The target is an acyl carrier protein from an uncultured Shewanella species, or possibly one domain of it: MTRLPESLKNSTEYKLKHLWMELVGAEPQQDTSFFTLAANSLDIVKLKQFIYREFEVDISISDLYKSKVFSEQLQHLNSLLMQKGAI

The starting binder is an antibody Fv: VH: QVKLVQSGAEVKKPGASVKVSCKASGYTFTRGAIAWVRQAPGQGLEWIGEINPGVGRKNYAQKFQGRATMTADTSTSTVYMELSSLRSEDTAVYYCARGEDDTIAFAVWGQGTTVTVSS VL: DIQMTQSPSSLSASVGDRVTITCQASQDIYNFFNWYQQKPGKAPKLLIYYADNLESGVPSRFSGSGSGTDYTFTISSLQPEDIATYYCQQSGGGYYTFGGGTKVEIK

Co-folded model of the target and the binder:
Amino acid sequence: MTRLPESLKNSTEYKLKHLWMELVGAEPQQDTSFFTLAANSLDIVKLKQFIYREFEVDISISDLYKSKVFSEQLQHLNSLLMQKGAI
Amino acid sequence: QVKLVQSGAEVKKPGASVKVSCKASGYTFTRGAIAWVRQAPGQGLEWIGEINPGVGRKNYAQKFQGRATMTADTSTSTVYMELSSLRSEDTAVYYCARGEDDTIAFAVWGQGTTVTVSS
Amino acid sequence: DIQMTQSPSSLSASVGDRVTITCQASQDIYNFFNWYQQKPGKAPKLLIYYADNLESGVPSRFSGSGSGTDYTFTISSLQPEDIATYYCQQSGGGYYTFGGGTKVEIK
């Protein structure tokens, strides 16, 4: 049984992890909060822009605040990508 | 029980430097930033900058670039703020502060350190 | 730098009155906006974070609202223990900027 979109899920996680690394210079763990790594709140505005650039999904800053833990943000992003049919 | 405990009061002359300490406990010291905020007598609150001991990142307000230096000692869970070339207008109470957990608001504050700059 | 305009600088009100304090930021700060209470000789105390969230242990008579550049802090029924100076703070612009403060007194 081939799980359609298993490789996309791994690719999505890889891409999101690298967006965080680009912004804050450190690799997130699954339970890492963005604000634990970030120097200031401006980085979350940049994260919104980078997510849109990478995935064409416009996540509000309020929703990013609610999903500030990496694994939760990945789950939210995956659900939005599935809603649009991108994965 | 996140706590921030600061060093005692300082009296300095113009042109000197002061180094204030802030000892943290009740959380993993390398997780998150500690900020410095000051308040001159009868005045409002002024952010000086912040340091993240875990990633070594420091940010300073433009006004304090070149005069403020923040460092951290992970072995003692202590951050330091040094202000050089002191002037009388640097007379203030200096606070360290942090968000509890992941909030980007200052939920926990040190007790404050009074720095008096006078000739 | 983001400028913060806090109004009024002081006010006097009676016990039981509704008190309203406003802050305006010079640009959108995406609800990264906090309110603090400070009593003489004490460190500030966080009351409201992220525009409208009540900090744990803070009485429900305190509230925050607003979005974009305009934010409001309300005490629904002023109590004697609410005599203090209140500060707004933005945390959405790369630096933390405090408003000038509002001193609240009882008539």

The site spans helical residues, including Phe35 to Leu37, Ser41 to Val45, Ile61 and Tyr65, and loop residues, including Ala38 to Asn40 and Lys68. Antibody residues are marked HC or LC for heavy or light chain and numbered sequentially along each; unmarked residues are the target's. Every structure and outcome here is computed, and none comes from a laboratory measurement.

LC Tyr50, in CDR-L2, rests against Tyr65. Is the LC Tyr50Glu mutant predicted to bind more tightly than the starting design? No, less tightly, so the start remains the running best. The mutant cannot be placed reliably on the target. Probably a charged carboxylate is a poor substitute for a ring beside an aromatic partner.

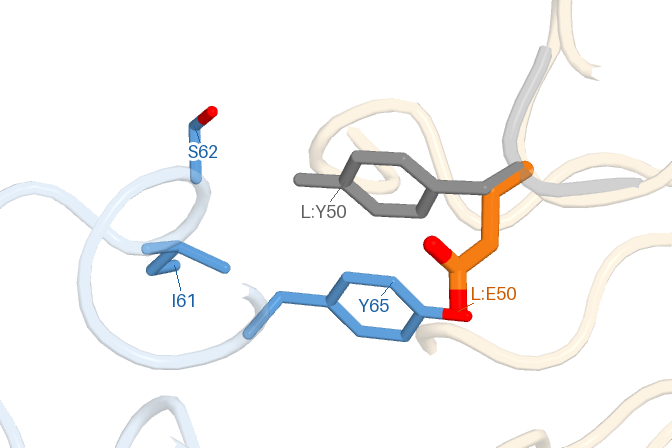
LC Tyr50Glu laid onto the earlier pose near Ile61, Ser62 and Tyr65, with the old side chain gray, the new one orange and target residues blue. Dashes in these pictures mark polar contacts in a single prediction; some don't hold up in repeat predictions, and the text doesn't count them.

HC Arg31 in CDR-H1 grazes Thr36, HC Asp102 in CDR-H3 hydrogen-bonds to Ser33 and Thr36 and touches Lys68, and LC Tyr30 in CDR-L1 covers Val45 and Ile61. Is HC Arg31Tyr/HC Asp102Asn/LC Tyr30Glu predicted to at least match the running best? Yes, it surpasses it, and all three mutations are carried forward.

HC Tyr31 lies against Ala26 and Leu37, HC Asn102 keeps only the Lys68 contact, and LC Glu30 has no lasting partner. The pose shifts: HC Gly32 bonds backbone to backbone with Leu37, HC Ala33 replaces HC Arg57 against Ala39, and HC Glu50 hydrogen-bonds to Asn40, while HC Asn52 loses Thr36 and HC Ile104 leaves Phe35. The new seating may explain the gain, but no single mutation can be credited.

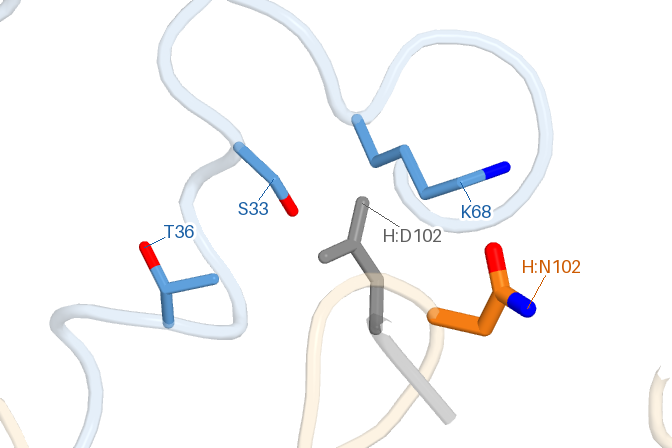
HC Asp102Asn with Ser33, Thr36 and Lys68.

LC Gly92, in CDR-L3, now only brushes Ser41. Is it true that LC Gly92Ser would impair predicted recognition? Not true; recognition improves, and the mutation is kept. The serine also just brushes Ser41, and LC Gly94 loses a backbone hydrogen bond to that residue. The contacts do not explain the gain.

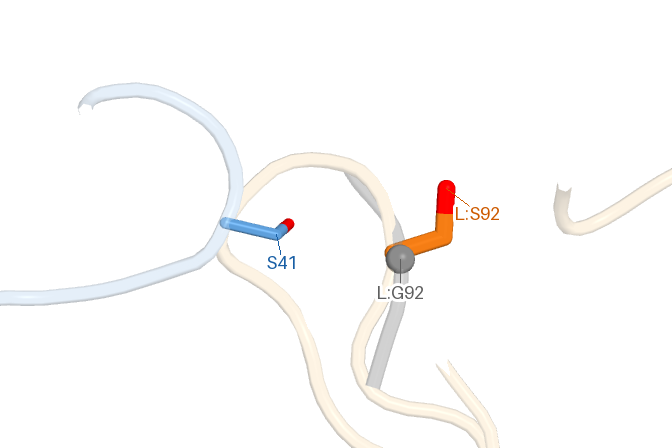
LC Gly92Ser beside Ser41.

HC Thr103, in CDR-H3, lightly touches Phe35 and Tyr65. Is HC Thr103Leu expected to bind more tightly than the running best? No, far less tightly. No dependable model of the complex emerges. Although leucine looks suited to aromatic neighbors, the loop may need threonine's compact, branched shape.

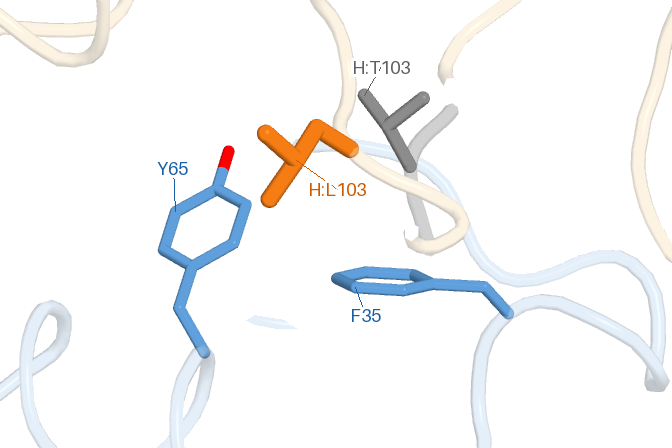
HC Thr103Leu with Phe35 and Tyr65.

LC Ser91, in CDR-L3, hydrogen-bonds to Ser41 through its backbone. Does LC Ser91Asp at least equal the running best in predicted binding? Yes, it does better and becomes the new running best. The same backbone bond remains and no new contact appears, so any benefit is probably indirect, perhaps from a short polar side chain steadying the loop.

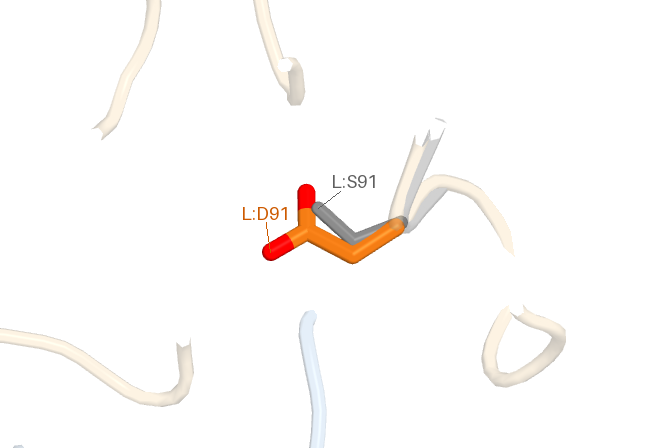
LC Ser91Asp, with no target residue close enough to be drawn.

HC Tyr31 leans on Ala26 and Leu37. Would HC Tyr31Phe harm modelled recognition? No, recognition stays about level, and tyrosine is retained. Phenylalanine meets the same residues, which suggests that this nonpolar patch uses the ring and has little need of the hydroxyl.

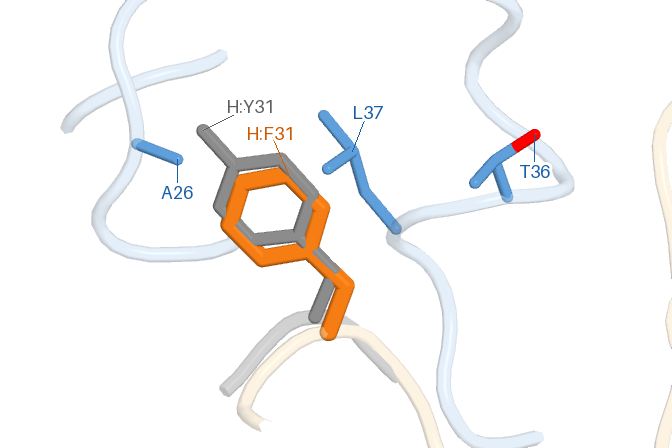
HC Tyr31Phe with Ala26, Thr36 and Leu37.

LC Gly94, in CDR-L3, again has its backbone hydrogen bond to Ser41 in the running best. Is LC Gly94Leu predicted to bind more tightly? No, about as tightly, so glycine stays. Leucine trades that bond for contact with Asn40 and Leu42. HC Asp101 gains a hydrogen bond to Thr36 and HC Ile104 reaches Ser41, but HC Glu50 lets go of Asn40. The gains and losses seem to cancel.

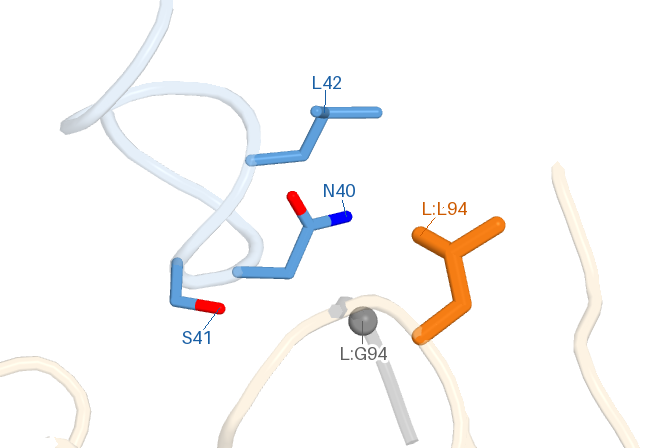
LC Gly94Leu with Asn40, Ser41 and Leu42.

HC Asn59, in CDR-H2, skims Asn40. Does HC Asn59Thr hold up against the running best in the prediction? Yes, it roughly matches it, though it is not adopted. Threonine makes no persistent contact with the target, so the original touch probably contributes little.

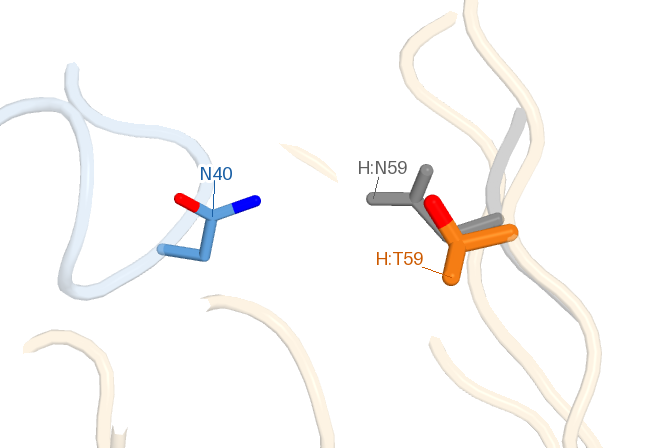
HC Asn59Thr near Asn40.

HC Asn102 touches Lys68, nearby HC Ile104 fits against Ala38, Asn40 and Ile44, and LC Phe32 in CDR-L1 covers Ser41, Val45 and Ile61. Is it true that HC Asn102Val/HC Ile104Leu/LC Phe32Asp would impair predicted recognition? True, and severely. The mutant has no trustworthy placement on the target. Putting a charge against a largely nonpolar patch makes LC Asp32 a plausible culprit, but the three effects cannot be separated.

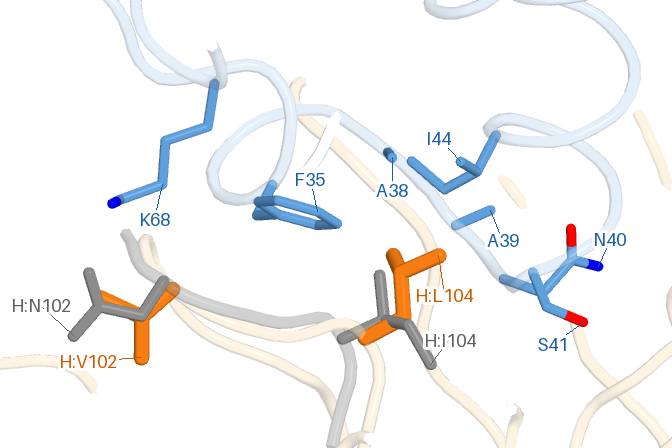
HC Ile104Leu and HC Asn102Val with Phe35, Ala38 to Ser41, Ile44 and Lys68.

In the running best, HC Ile104 still meets Ala38, Asn40 and Ile44. Is HC Ile104Tyr expected to bind more tightly? Yes, more tightly, and the tyrosine is carried forward. It spreads across Phe35, Ala39, Asn40 and Ser41. LC Phe32 now reaches Ile44 and LC Tyr96 reaches Asn40, while HC Asn102 eases away from Lys68. The broad ring probably fills this space better and helps the light chain settle against the target.

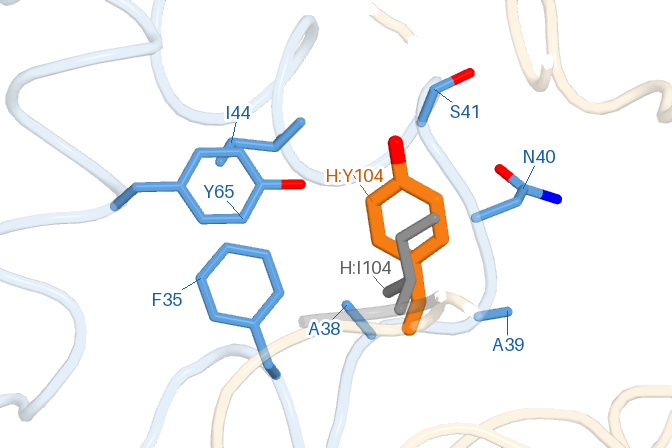
HC Ile104Tyr with Phe35, Ala38 to Ser41, Ile44 and Tyr65.

HC Ala33, in CDR-H1, sits against Ala39. Is HC Ala33Glu predicted to be at least as good as the running best? No, it falls far short. Glutamate still touches Ala39, and HC Asn102 regains Lys68. However, HC Gly32 and HC Arg98 lose their hydrogen bonds to the backbones of Leu37 and Thr36, and the salt bridge from HC Arg57 to Asp43 breaks. A long, charged side chain probably pries open a closely fitting spot.

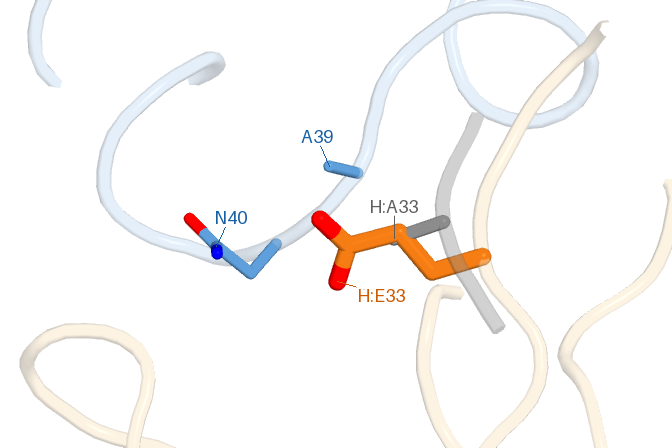
HC Ala33Glu with Ala39 and Asn40.

HC Arg98, in CDR-H3, hydrogen-bonds to the Thr36 backbone, HC Thr103 grazes Phe35 and Tyr65, and LC Ser92 brushes Ser41. Would HC Arg98His/HC Thr103Asp/LC Ser92Arg weaken modelled recognition? Yes, greatly. The binding arrangement becomes too uncertain to read. Histidine may lack arginine's reach, aspartate may sit badly beside the rings, or the new arginine may crowd CDR-L3; this mutant cannot tell these apart.

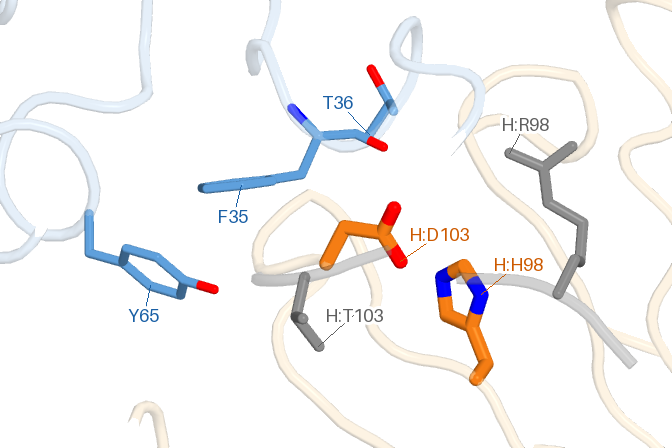
HC Thr103Asp and HC Arg98His with Phe35, Thr36 and Tyr65.

Within CDR-H3, HC Glu100 lightly touches Phe35 and Thr36, HC Asn102 skims Phe35, Tyr65 and Lys68, and HC Tyr104 covers Phe35 and Ala39 to Ser41. Is HC Glu100Tyr/HC Asn102Asp/HC Tyr104Ile predicted to bind more tightly than the running best? No, less tightly.

HC Tyr100 lies against Thr36, HC Asp102 forms a salt bridge with Lys68, and the HC Asp101 backbone bonds to Thr36. HC Ile104 returns to Ala38, Asn40 and Ile44, and the light chain contacts that arrived with HC Tyr104 vanish. Given the earlier single mutant, losing that ring may outweigh the additions, though the other mutations could also cost something.

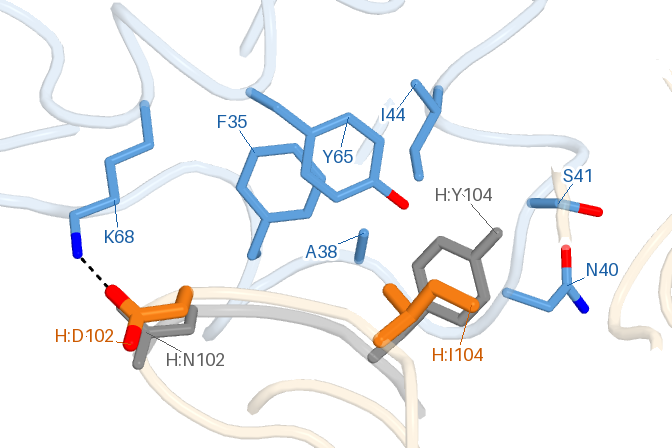
HC Tyr104Ile and HC Asn102Asp with target residues including Phe35, Asn40, Ile44 and Lys68.

LC Asp91 reaches Ser41 through a backbone hydrogen bond. Does LC Asp91Glu match or beat the running best in predicted binding? No, it falls well below. The bond survives, HC Tyr104 adds contact with Ala38 and a hydrogen bond to the Asn40 backbone, and HC Asn102 touches Lys68. Yet HC Arg98 loses Thr36 and LC Tyr96 loses Asn40. The charge is unchanged, so the extra length probably disturbs the fit.

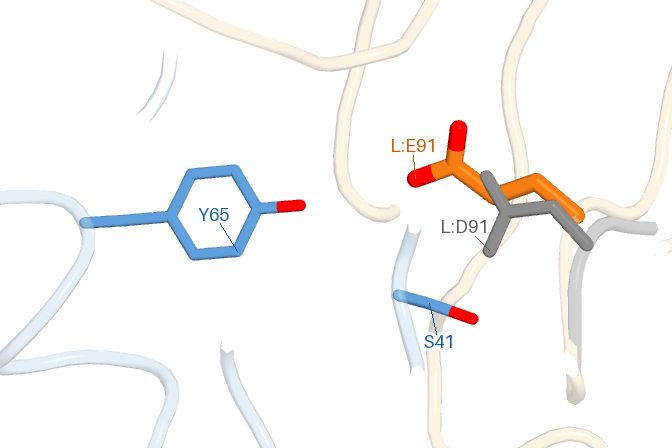
LC Asp91Glu with Ser41 and Tyr65.

LC Tyr49, a framework residue, lies against Tyr65. Is it true that LC Tyr49Ile would impair predicted recognition? True, recognition suffers. Isoleucine still touches Tyr65, and HC Tyr31 gains Thr36, but HC Arg98 loses its bond to the Thr36 backbone. A flat ring may support Tyr65, and with it the whole pose, better than a branched side chain does.

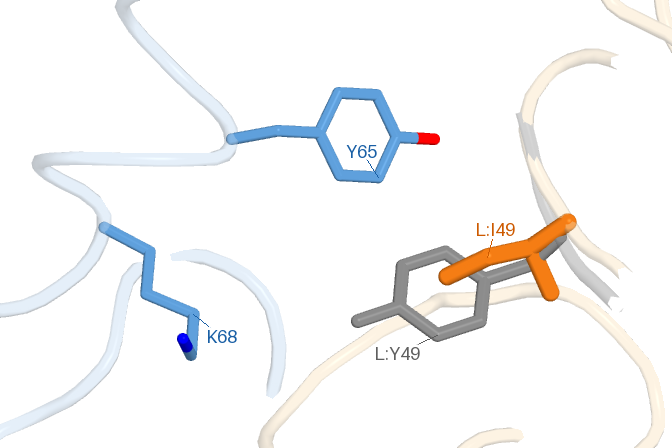
LC Tyr49Ile with Tyr65 and Lys68.

LC Asp91 still has its backbone bond to Ser41. Is LC Asp91Ala expected to bind more tightly than the running best? No, much less tightly. No reliable bound structure is found, even though alanine offers the same backbone atoms. Taken with serine and glutamate, this suggests that the position needs a side chain both short and polar.

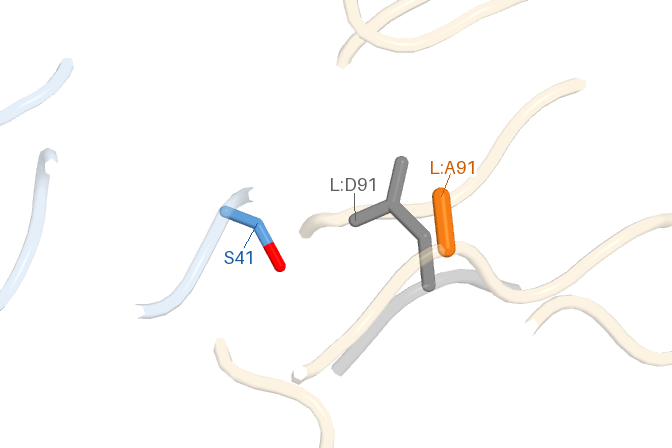
LC Asp91Ala near Ser41.

HC Asn102 makes only glancing contact with Phe35, Tyr65 and Lys68. Is HC Asn102Gly predicted to do at least as well as the running best? No, it does far worse. Glycine grazes the same residues and HC Asp101 gains a salt bridge with Lys68, but HC Gly32, HC Ala33 and HC Glu50 lose their hold on Leu37, Ala39 and Asn40. Glycine's flexibility may loosen CDR-H3 and unsettle the heavy chain.

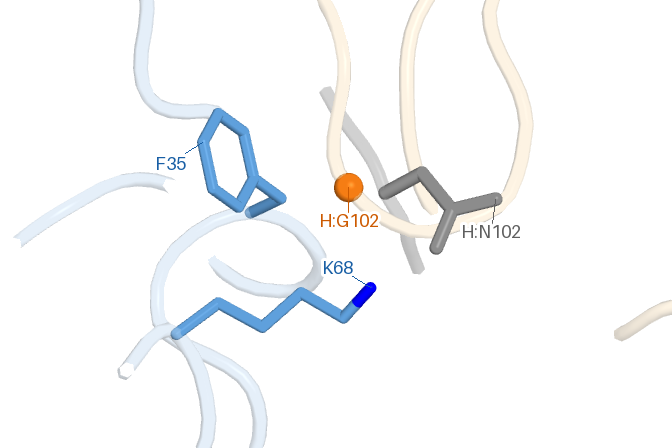
HC Asn102Gly with Phe35 and Lys68.

The overall best carries HC Arg31Tyr/HC Asp102Asn/HC Ile104Tyr and LC Tyr30Glu/LC Ser91Asp/LC Gly92Ser. It is predicted to bind far better than the start, with a confidently modelled interface.

Its sequence is: VH: QVKLVQSGAEVKKPGASVKVSCKASGYTFTYGAIAWVRQAPGQGLEWIGEINPGVGRKNYAQKFQGRATMTADTSTSTVYMELSSLRSEDTAVYYCARGEDNTYAFAVWGQGTTVTVSS VL: DIQMTQSPSSLSASVGDRVTITCQASQDIENFFNWYQQKPGKAPKLLIYYADNLESGVPSRFSGSGSGTDYTFTISSLQPEDIATYYCQQDSGGYYTFGGGTKVEIK

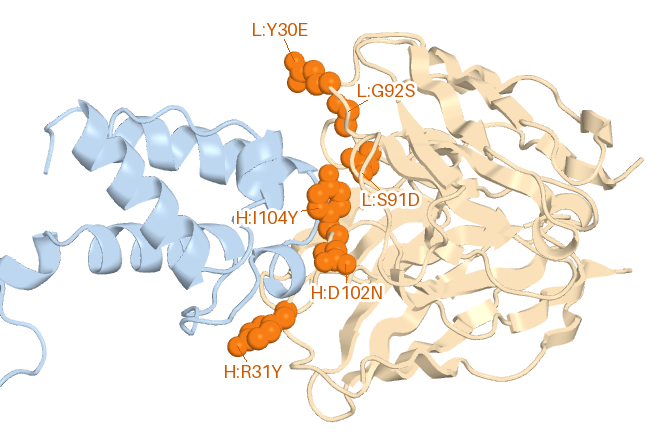
The whole final complex, with the target pale blue, the binder pale orange and side chains that differ from the start as orange spheres.

The predictions favor aromatic side chains across this site: tyrosine or phenylalanine at HC 31 for Ala26 and Leu37, tyrosine at HC 104 for Phe35 and Ala39 to Ser41, and tyrosines at LC 49 and LC 50 for Tyr65. LC Phe32 covers Ile44, Val45 and Ile61, although it is never varied alone. The favored design also keeps hydrogen bonds from HC Gly32 to Leu37, HC Arg98 to Thr36, HC Glu50 to Asn40 and the CDR-L3 backbone to Ser41, plus the salt bridge from HC Arg57 to Asp43.

Around these anchors, the predictions favor compact residues: alanine at HC 33, asparagine at HC 102, threonine at HC 103, aspartate at LC 91 and serine at LC 92. HC 59 and LC 94 each tolerate the substitution tried. The changes to avoid are replacing the rings beside Tyr65, adding bulk at HC 33 or HC 103, putting glycine at HC 102, and lengthening LC Asp91 or removing its polar group. A new salt bridge to Lys68 is not enough to offset contacts lost elsewhere in these models.